The target is a GIY-YIG domain-containing protein from Atribacterota. Its binding site spans an exposed stretch of β-sheet and the neighbouring loops and helices, with aromatic side chains flanked by charged ones.

Target sequence: MEATYVLAIKIFEDFKTIVGKLGEISFREGYYIYVGSARGCLETRLRRHLRKDKKIYWHIDYLLENEKVWVSQIWAIPKSIECEIANVFNKELSCEIVKKGFGSSDCNCLTHLFYIKNKKKAESILKEIGFSEIIDLNFKISINK

Starting design, a 67-residue minibinder: QDKIRQVYFSFKDDDGNQATMPVDIRESKIPEFERAEDELLASFSPGTSSAEKAREFYALRNEFKNQ

The two are predicted to dock like this:
Amino acid sequence: MEATYVLAIKIFEDFKTIVGKLGEISFREGYYIYVGSARGCLETRLRRHLRKDKKIYWHIDYLLENEKVWVSQIWAIPKSIECEIANVFNKELSCEIVKKGFGSSDCNCLTHLFYIKNKKKAESILKEIGFSEIIDLNFKISINK
Amino acid sequence: QDKIRQVYFSFKDDDGNQATMPVDIRESKIPEFERAEDELLASFSPGTSSAEKAREFYALRNEFKNQ
């Protein structure tokens, strides 16, 4: 079962960090939207993103390891529409692109990470498309039986 | 055996939005962590910024993840 998820992220203070081959990126204080996908185990993927002490693999890992970077909301839909959602956000929220190619090396999308000034608009778009907000971060033990 | 559990700490930022941080902690240490969390939350002066709160909670998380 494939799923698309969206992380709403709060960065509490400006900082700079190196994000793999993308080089140094400056992150401003504020809210960000990240679009990703998971195959088979959405819960496992989301729990991994929330963990701070993990092996760095994806671009988003470099961001999420920072102490100033906290998750604000998690949204998911049981559909494989990662690139479609990223394109919707690029069109509807196109005021600020953090870095071209962030999280999008496997598709033609410009970026999967967006700096947003209107968090409520982003939420409205997700609701309109049919995303569900995950409000209980204590995920049930997986049924990988 | 004392299992590692993932628990979550949350607080509201200056805009009223939730901010969440995970803690991987030994199950036997959870009551101590919860007490320390409550004490830290109670210790903030009214003018303490969300950024300062986030730093202090992250430091608290680090104290417990190494136990």

The binder's second strand runs alongside the target's sheet, making backbone hydrogen bonds to V71 and S72. Both binder strands and its second helix gather around the target's F12 and W70, while polar contacts reach the target's K10, E13, Y31, R47 and D53. All structures and binding outcomes here are computed predictions, not experimental measurements. Each candidate is a mutation of the running best, initially the starting design, and is compared with it.

Q6W puts a large aromatic ring on the binder's first strand, where glutamine only grazes the target's R47 and R51. The predicted effect is neutral, and the mutation is not kept. Tryptophan does lie against R51, but this contact seems to add little.

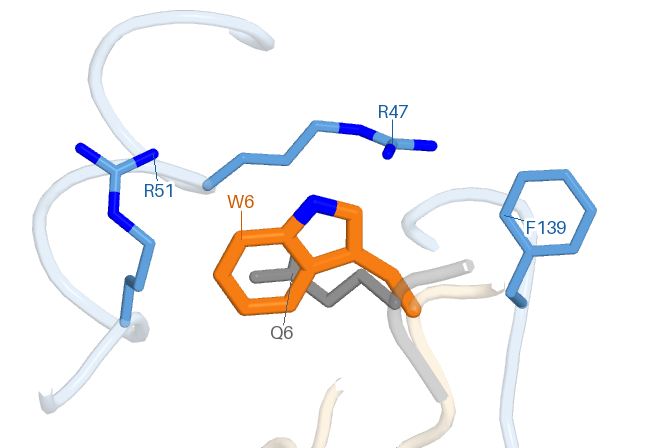
Q6W is shown with target R47, R51 and F139, the old side chain in gray, the new one in orange and target residues in blue. Dashes in these pictures mark polar contacts in a single prediction; the text goes by what most predictions agree on, which may be fewer bonds.

F57L changes a phenylalanine on the binder's second helix that rests against the target's W70. The modelled interface improves greatly, and this candidate becomes the running best. Leucine hardly reaches W70, yet contacts appear elsewhere: binder F9 meets target I141, binder T20 meets target F139, and binder P22 meets target K52. The bulky ring may have crowded W70, so that removing it lets the binder's strands settle against the target.

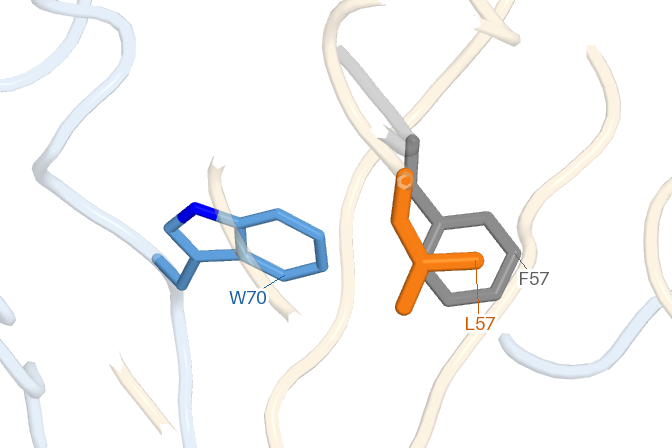
F57L is shown beside target W70.

Y8F removes the hydroxyl from a tyrosine on the binder's first strand. In the running best, that residue hydrogen-bonds to the target's R47, lies against L50, N138 and F139, and pairs its backbone with that of I141. The result is a predicted gain, and Y8F is carried forward with F57L. Phenylalanine keeps the packing but loses the hydrogen bonds. Binder Q6 now bonds to target R47, and binder D24 forms a salt bridge with target R51. The ring is probably the useful part of this residue, with nearby polar side chains better placed to serve the arginines.

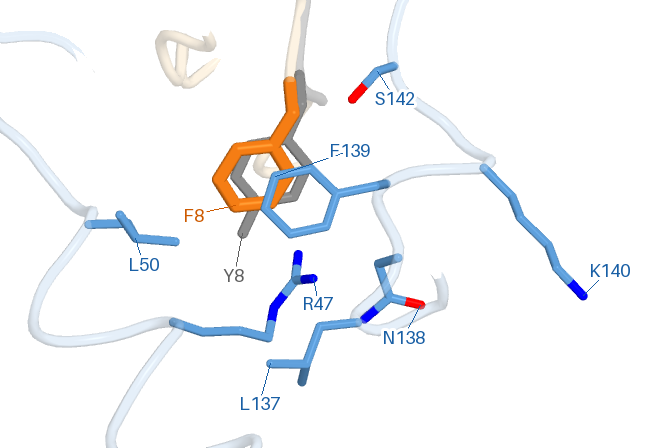
Y8F is shown among target residues including R47, L50, N138 and F139.

P22G replaces a proline on the binder's second strand that touches the target's L50 and K52. By the model, this candidate is more likely to bind, so the running best now carries F57L+Y8F+P22G. Glycine gives up the side-chain packing and makes a backbone-to-backbone hydrogen bond with target L50. Nearby, binder Q6 gains a hydrogen bond to target R51, and binder F8 settles against target R47. Proline has no backbone NH and restricts the shape of a strand, so glycine plausibly helps by supplying both a donor and the freedom to position it.

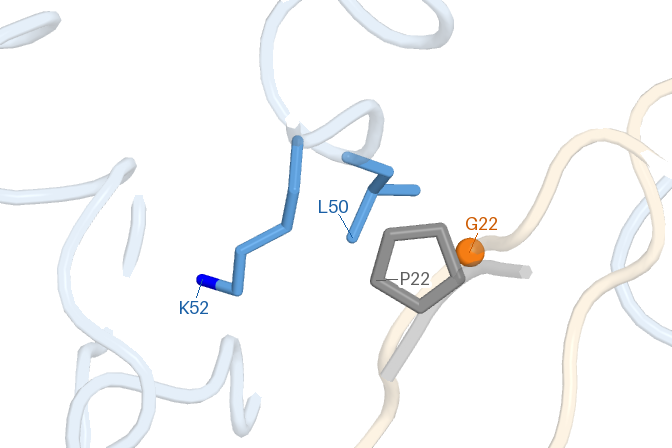
P22G is shown with target L50 and K52.

D13G strips the side chain from an aspartate on the binder's first strand, which forms a salt bridge with the target's K10, hydrogen-bonds to Y31 and touches F12. A large predicted loss follows, and aspartate stays. Glycine makes no lasting contact with the target. The likely cost is the loss of a carboxylate that suits both a positive lysine and a tyrosine hydroxyl, perhaps compounded by a looser strand.

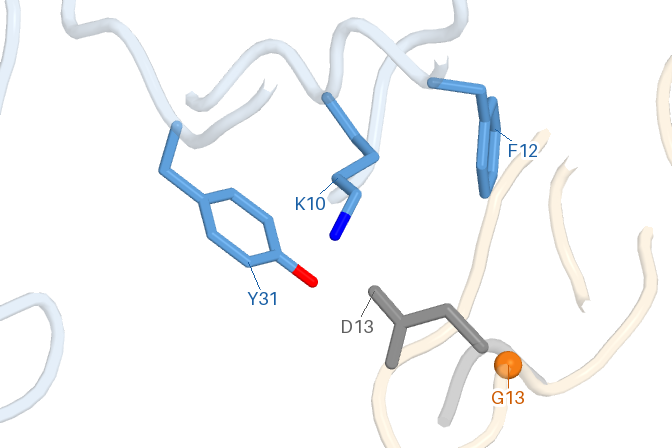
D13G is shown with target K10, F12 and Y31.

A19G takes away a methyl group on the binder's second strand that nestles against the target's F12 and W70. The modelled interface deteriorates sharply, and the mutation is dropped. Glycine only brushes target W70, V71 and S72, and the salt bridge from binder D13 to target K10 disappears. Small as it is, the methyl probably fills a space beside the aromatic rings and steadies the surrounding contacts.

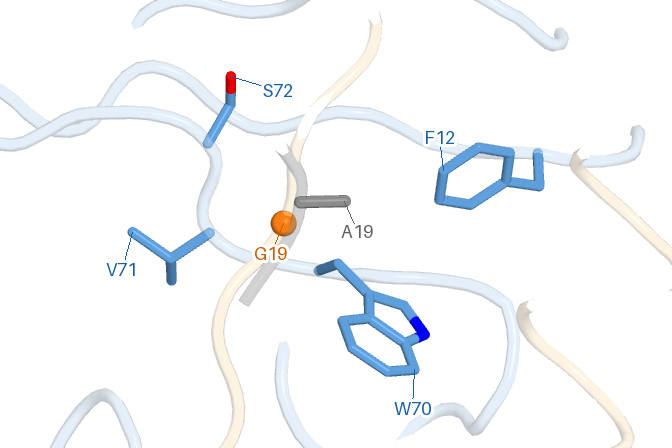
A19G is shown with target F12, W70, V71 and S72.

R5Q removes a positive charge from the binder's first strand, at a position with no stable target contact. The prediction is essentially unchanged, as is the running best. Glutamine does not engage the target either, which suggests that this side chain has little part in recognition.

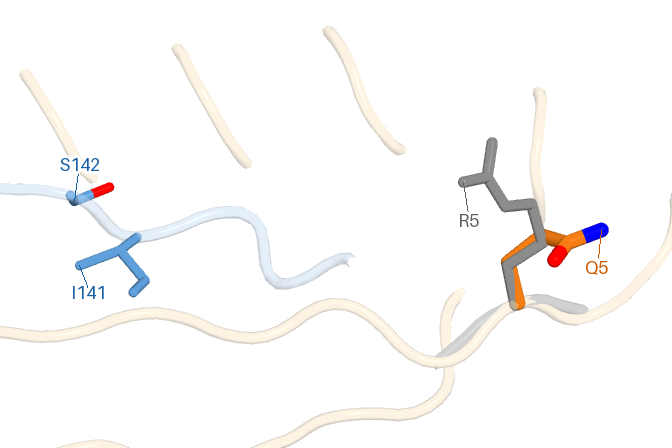
R5Q is shown with target I141 and S142.

F9L exchanges an aromatic side chain for an aliphatic one where the binder's first strand leans on the target's W70. There is no clear predicted gain or loss, so phenylalanine is retained. Leucine still packs against W70, although binder Q6 loses its bond to target R51 and binder F8 parts from target R47. Hydrophobic contact appears to be enough here, without a ring.

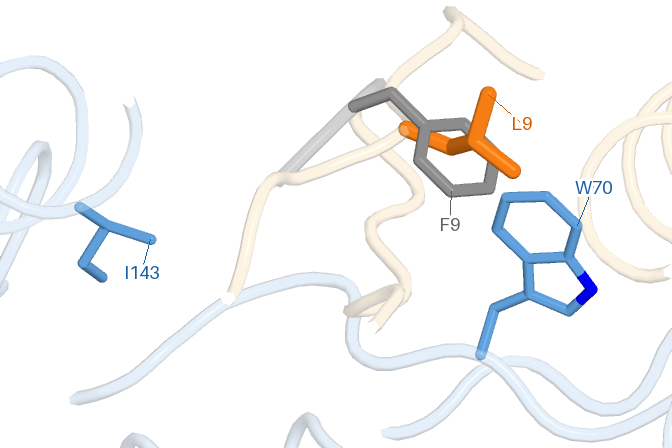
F9L is shown with target W70 and I143.

D13N swaps the binder's aspartate for a neutral amide of nearly the same shape, at its contact with the target's K10, F12 and Y31. The predicted effect is strongly negative, and the running best stands. The model cannot place this candidate on the target with confidence, so no new contacts can be described. Because size is preserved, the result points to the carboxylate itself: asparagine cannot form the salt bridge, and it replaces a hydrogen-bond acceptor with a donor.

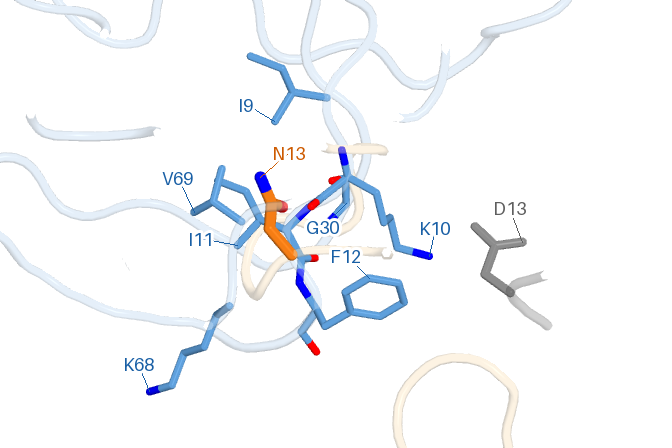
D13N is laid onto the earlier design's pose, with target residues including K10, I11 and F12.

L57N puts a small polar residue on the binder's second helix, where leucine in the running best lies against the target's W70. The modelled interface holds about level, and leucine remains. Asparagine also contacts W70. This suggests that the predicted gain from F57L owes more to removing the phenyl ring than to leucine's hydrophobic character.

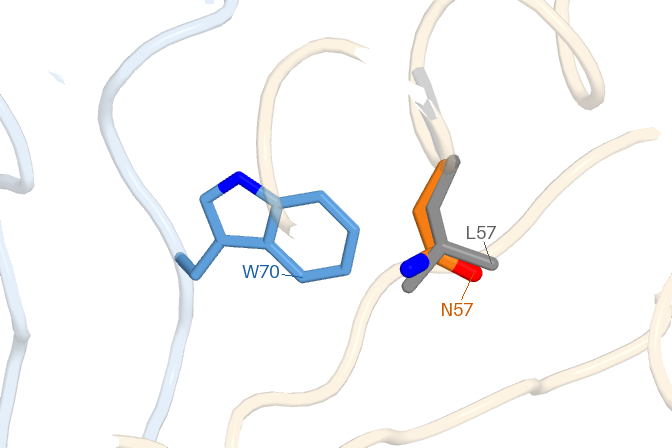
L57N is shown beside target W70.

E34S shortens and neutralizes a glutamate on the binder's first helix that has no persistent contact with the target. By the model, the candidate is about as likely to bind as the running best, and it is not adopted. Serine likewise finds no steady partner, so the charge here seems unimportant to the interface.

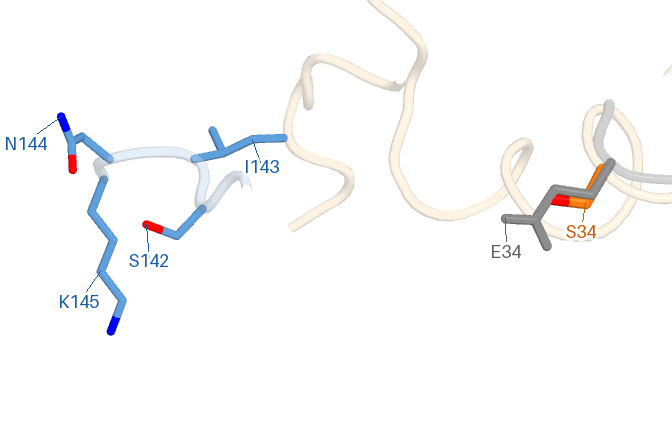
E34S is shown with target S142, I143, N144 and K145.

A19I introduces a larger, branched side chain where the binder's alanine meets the target's F12 and W70. The predicted loss is large, and alanine is kept. Isoleucine touches those same rings and also reaches target K10 and S72, but binder D13 loses contact with target F12, and binder A51 with target E13. The added bulk probably pushes its neighbours out of place. Together with A19G, this suggests a space sized for a methyl group, where touching more residues need not mean a better fit.

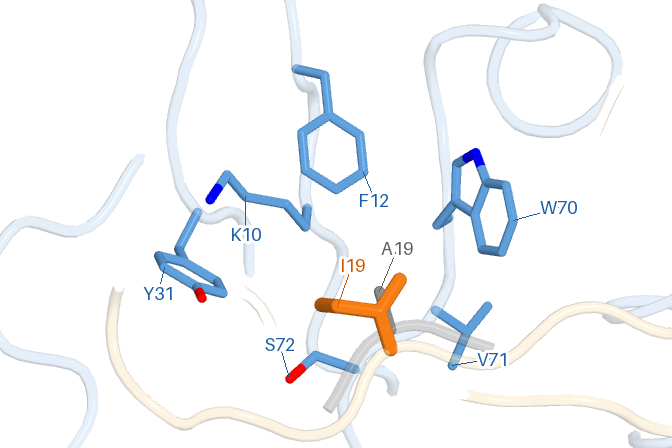
A19I is shown with target K10, F12, Y31, W70, V71 and S72.

E34G removes the whole side chain of the binder's first-helix glutamate, which lies outside the contact surface. The predicted effect is negligible, leaving the running best in place. Glycine makes no steady target contact either. Although glycine generally destabilizes helices, any such cost does not show in this binding prediction.

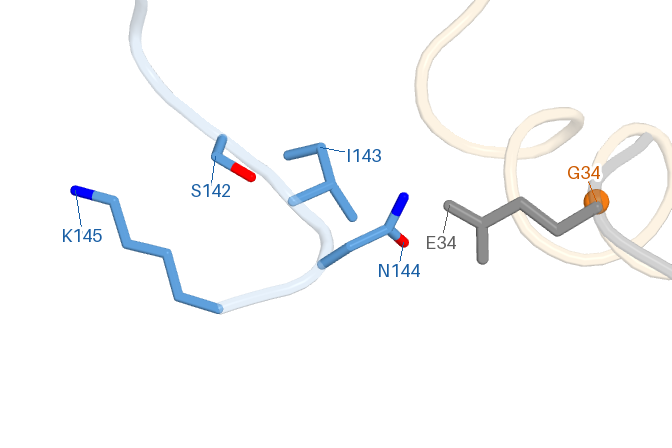
E34G is shown with target residues S142 through K145.

S50M places a long hydrophobic side chain on the binder's second helix, where serine touches the target's F12. The modelled interface deteriorates, and serine stays. Methionine also lies against F12, while elsewhere binder Q6 loses its hydrogen bond to target R51. That bond also goes in F9L without a clear penalty, so the contacts do not explain this result well.

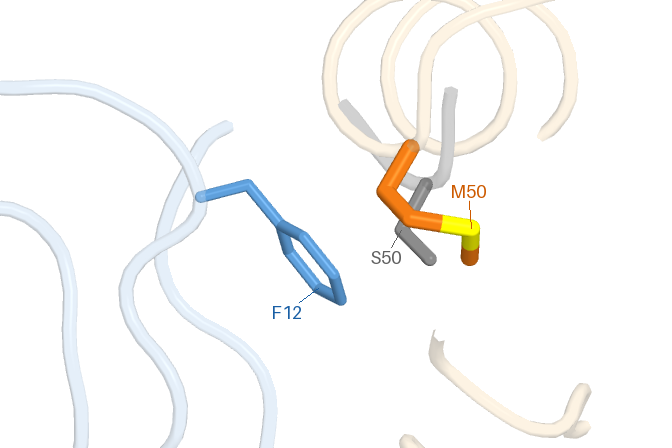
S50M is shown beside target F12.

D13L substitutes a hydrophobic residue for the binder's aspartate, the partner of the target's K10, F12 and Y31. This candidate is less likely to bind, by the model, and is set aside, though the loss is smaller than with glycine or asparagine. Leucine packs against K10 and F12 but offers neither the salt bridge nor the bond to Y31. Binder N17 gains a hydrogen bond to target K119. Nonpolar packing may partly make up for the missing carboxylate, which would explain the milder penalty.

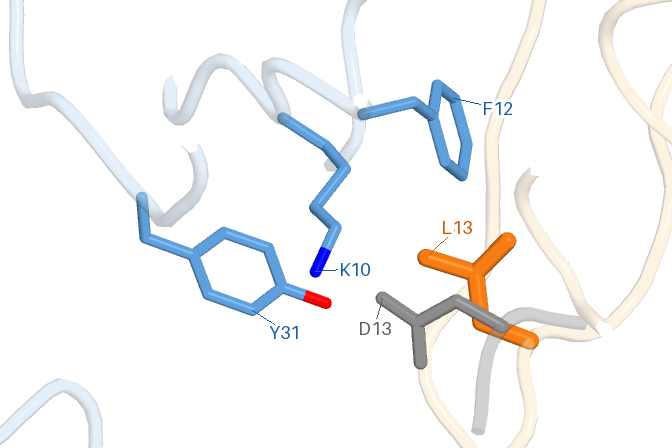
D13L is shown with target K10, F12 and Y31.

R61K exchanges one positive residue for another on the binder's second helix, where arginine lies along the target's K52 and forms a salt bridge with D53. The predicted effect is negative, so arginine is retained. Lysine keeps both interactions, and the binder even gains a salt bridge from D15 to target K10 and a backbone bond from G22 to target K52. These contacts do not account for the loss. Arginine's longer reach and broader charged group may simply meet D53 with better geometry.

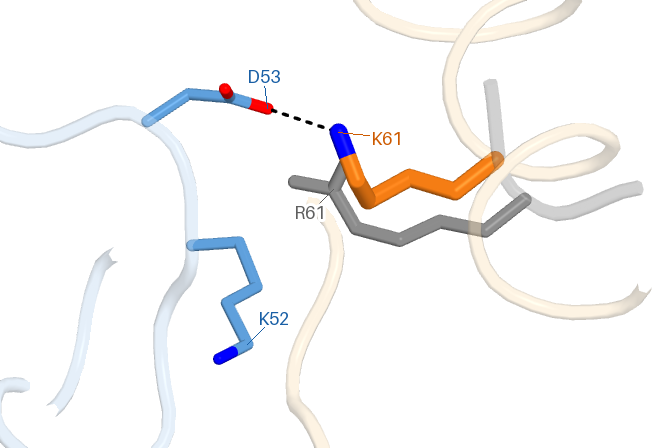
R61K is shown with target K52 and D53.

M21L alters a methionine on the binder's second strand that rests against the target's K52 and W70. By the model, binding becomes far less likely, and the mutation is rejected. No reliable bound arrangement emerges, so the reason is uncertain. Methionine is slender and flexible, and it may fit beside W70 in a way that branched leucine cannot.

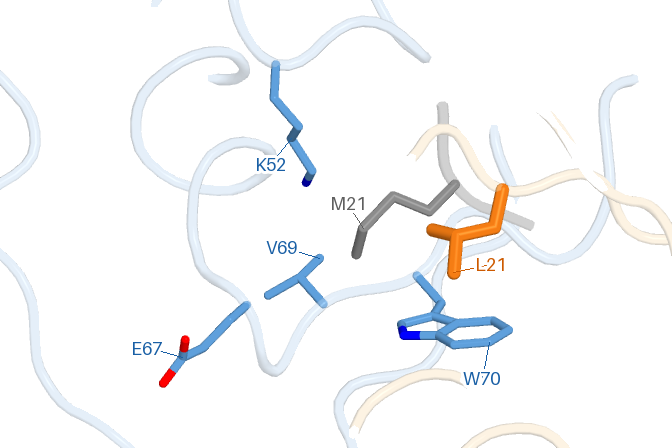
M21L is shown with target K52, E67, V69 and W70.

The best design overall carries F57L+Y8F+P22G. It shows a large predicted gain over the starting design, and its interface is modelled with confidence.

Final sequence: QDKIRQVFFSFKDDDGNQATMGVDIRESKIPEFERAEDELLASFSPGTSSAEKARELYALRNEFKNQ

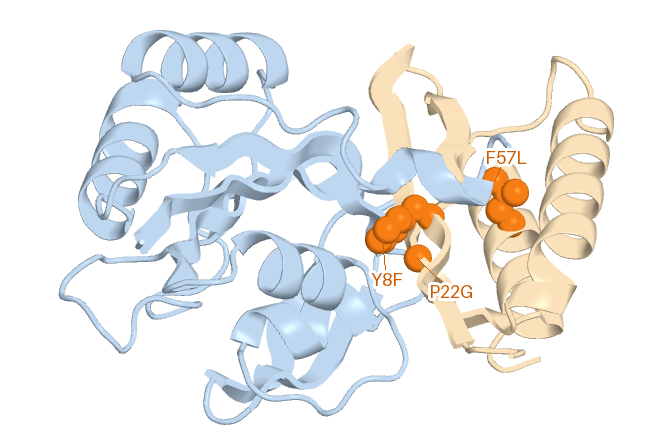
The whole final complex is shown with the target in pale blue, the binder in pale orange and the side chains that differ from the start as orange spheres.

For this target, the predictions favor a binder that fits closely around the target's F12 and W70 without crowding them. The most sensitive binder positions tested on that patch are 19, where alanine is strongly preferred to glycine or isoleucine, and 21, where methionine is strongly preferred to leucine. Position 57 does better with something smaller than phenylalanine, whether leucine or asparagine, while position 9 accepts either phenylalanine or leucine.

Around that core, the predictions favor aspartate at binder position 13, facing the target's K10 and Y31, and arginine at 61, facing the target's D53. Near the target's L50, they favor phenylalanine over tyrosine at binder position 8 and glycine over proline at 22, which adds a backbone hydrogen bond to a strand already paired with the target's V71. Binder positions 5, 6 and 34 are indifferent to the mutations tried. The changes to avoid, by the model, are removing the carboxylate at 13, resizing the alanine at 19, and placing leucine at 21, methionine at 50 or lysine at 61.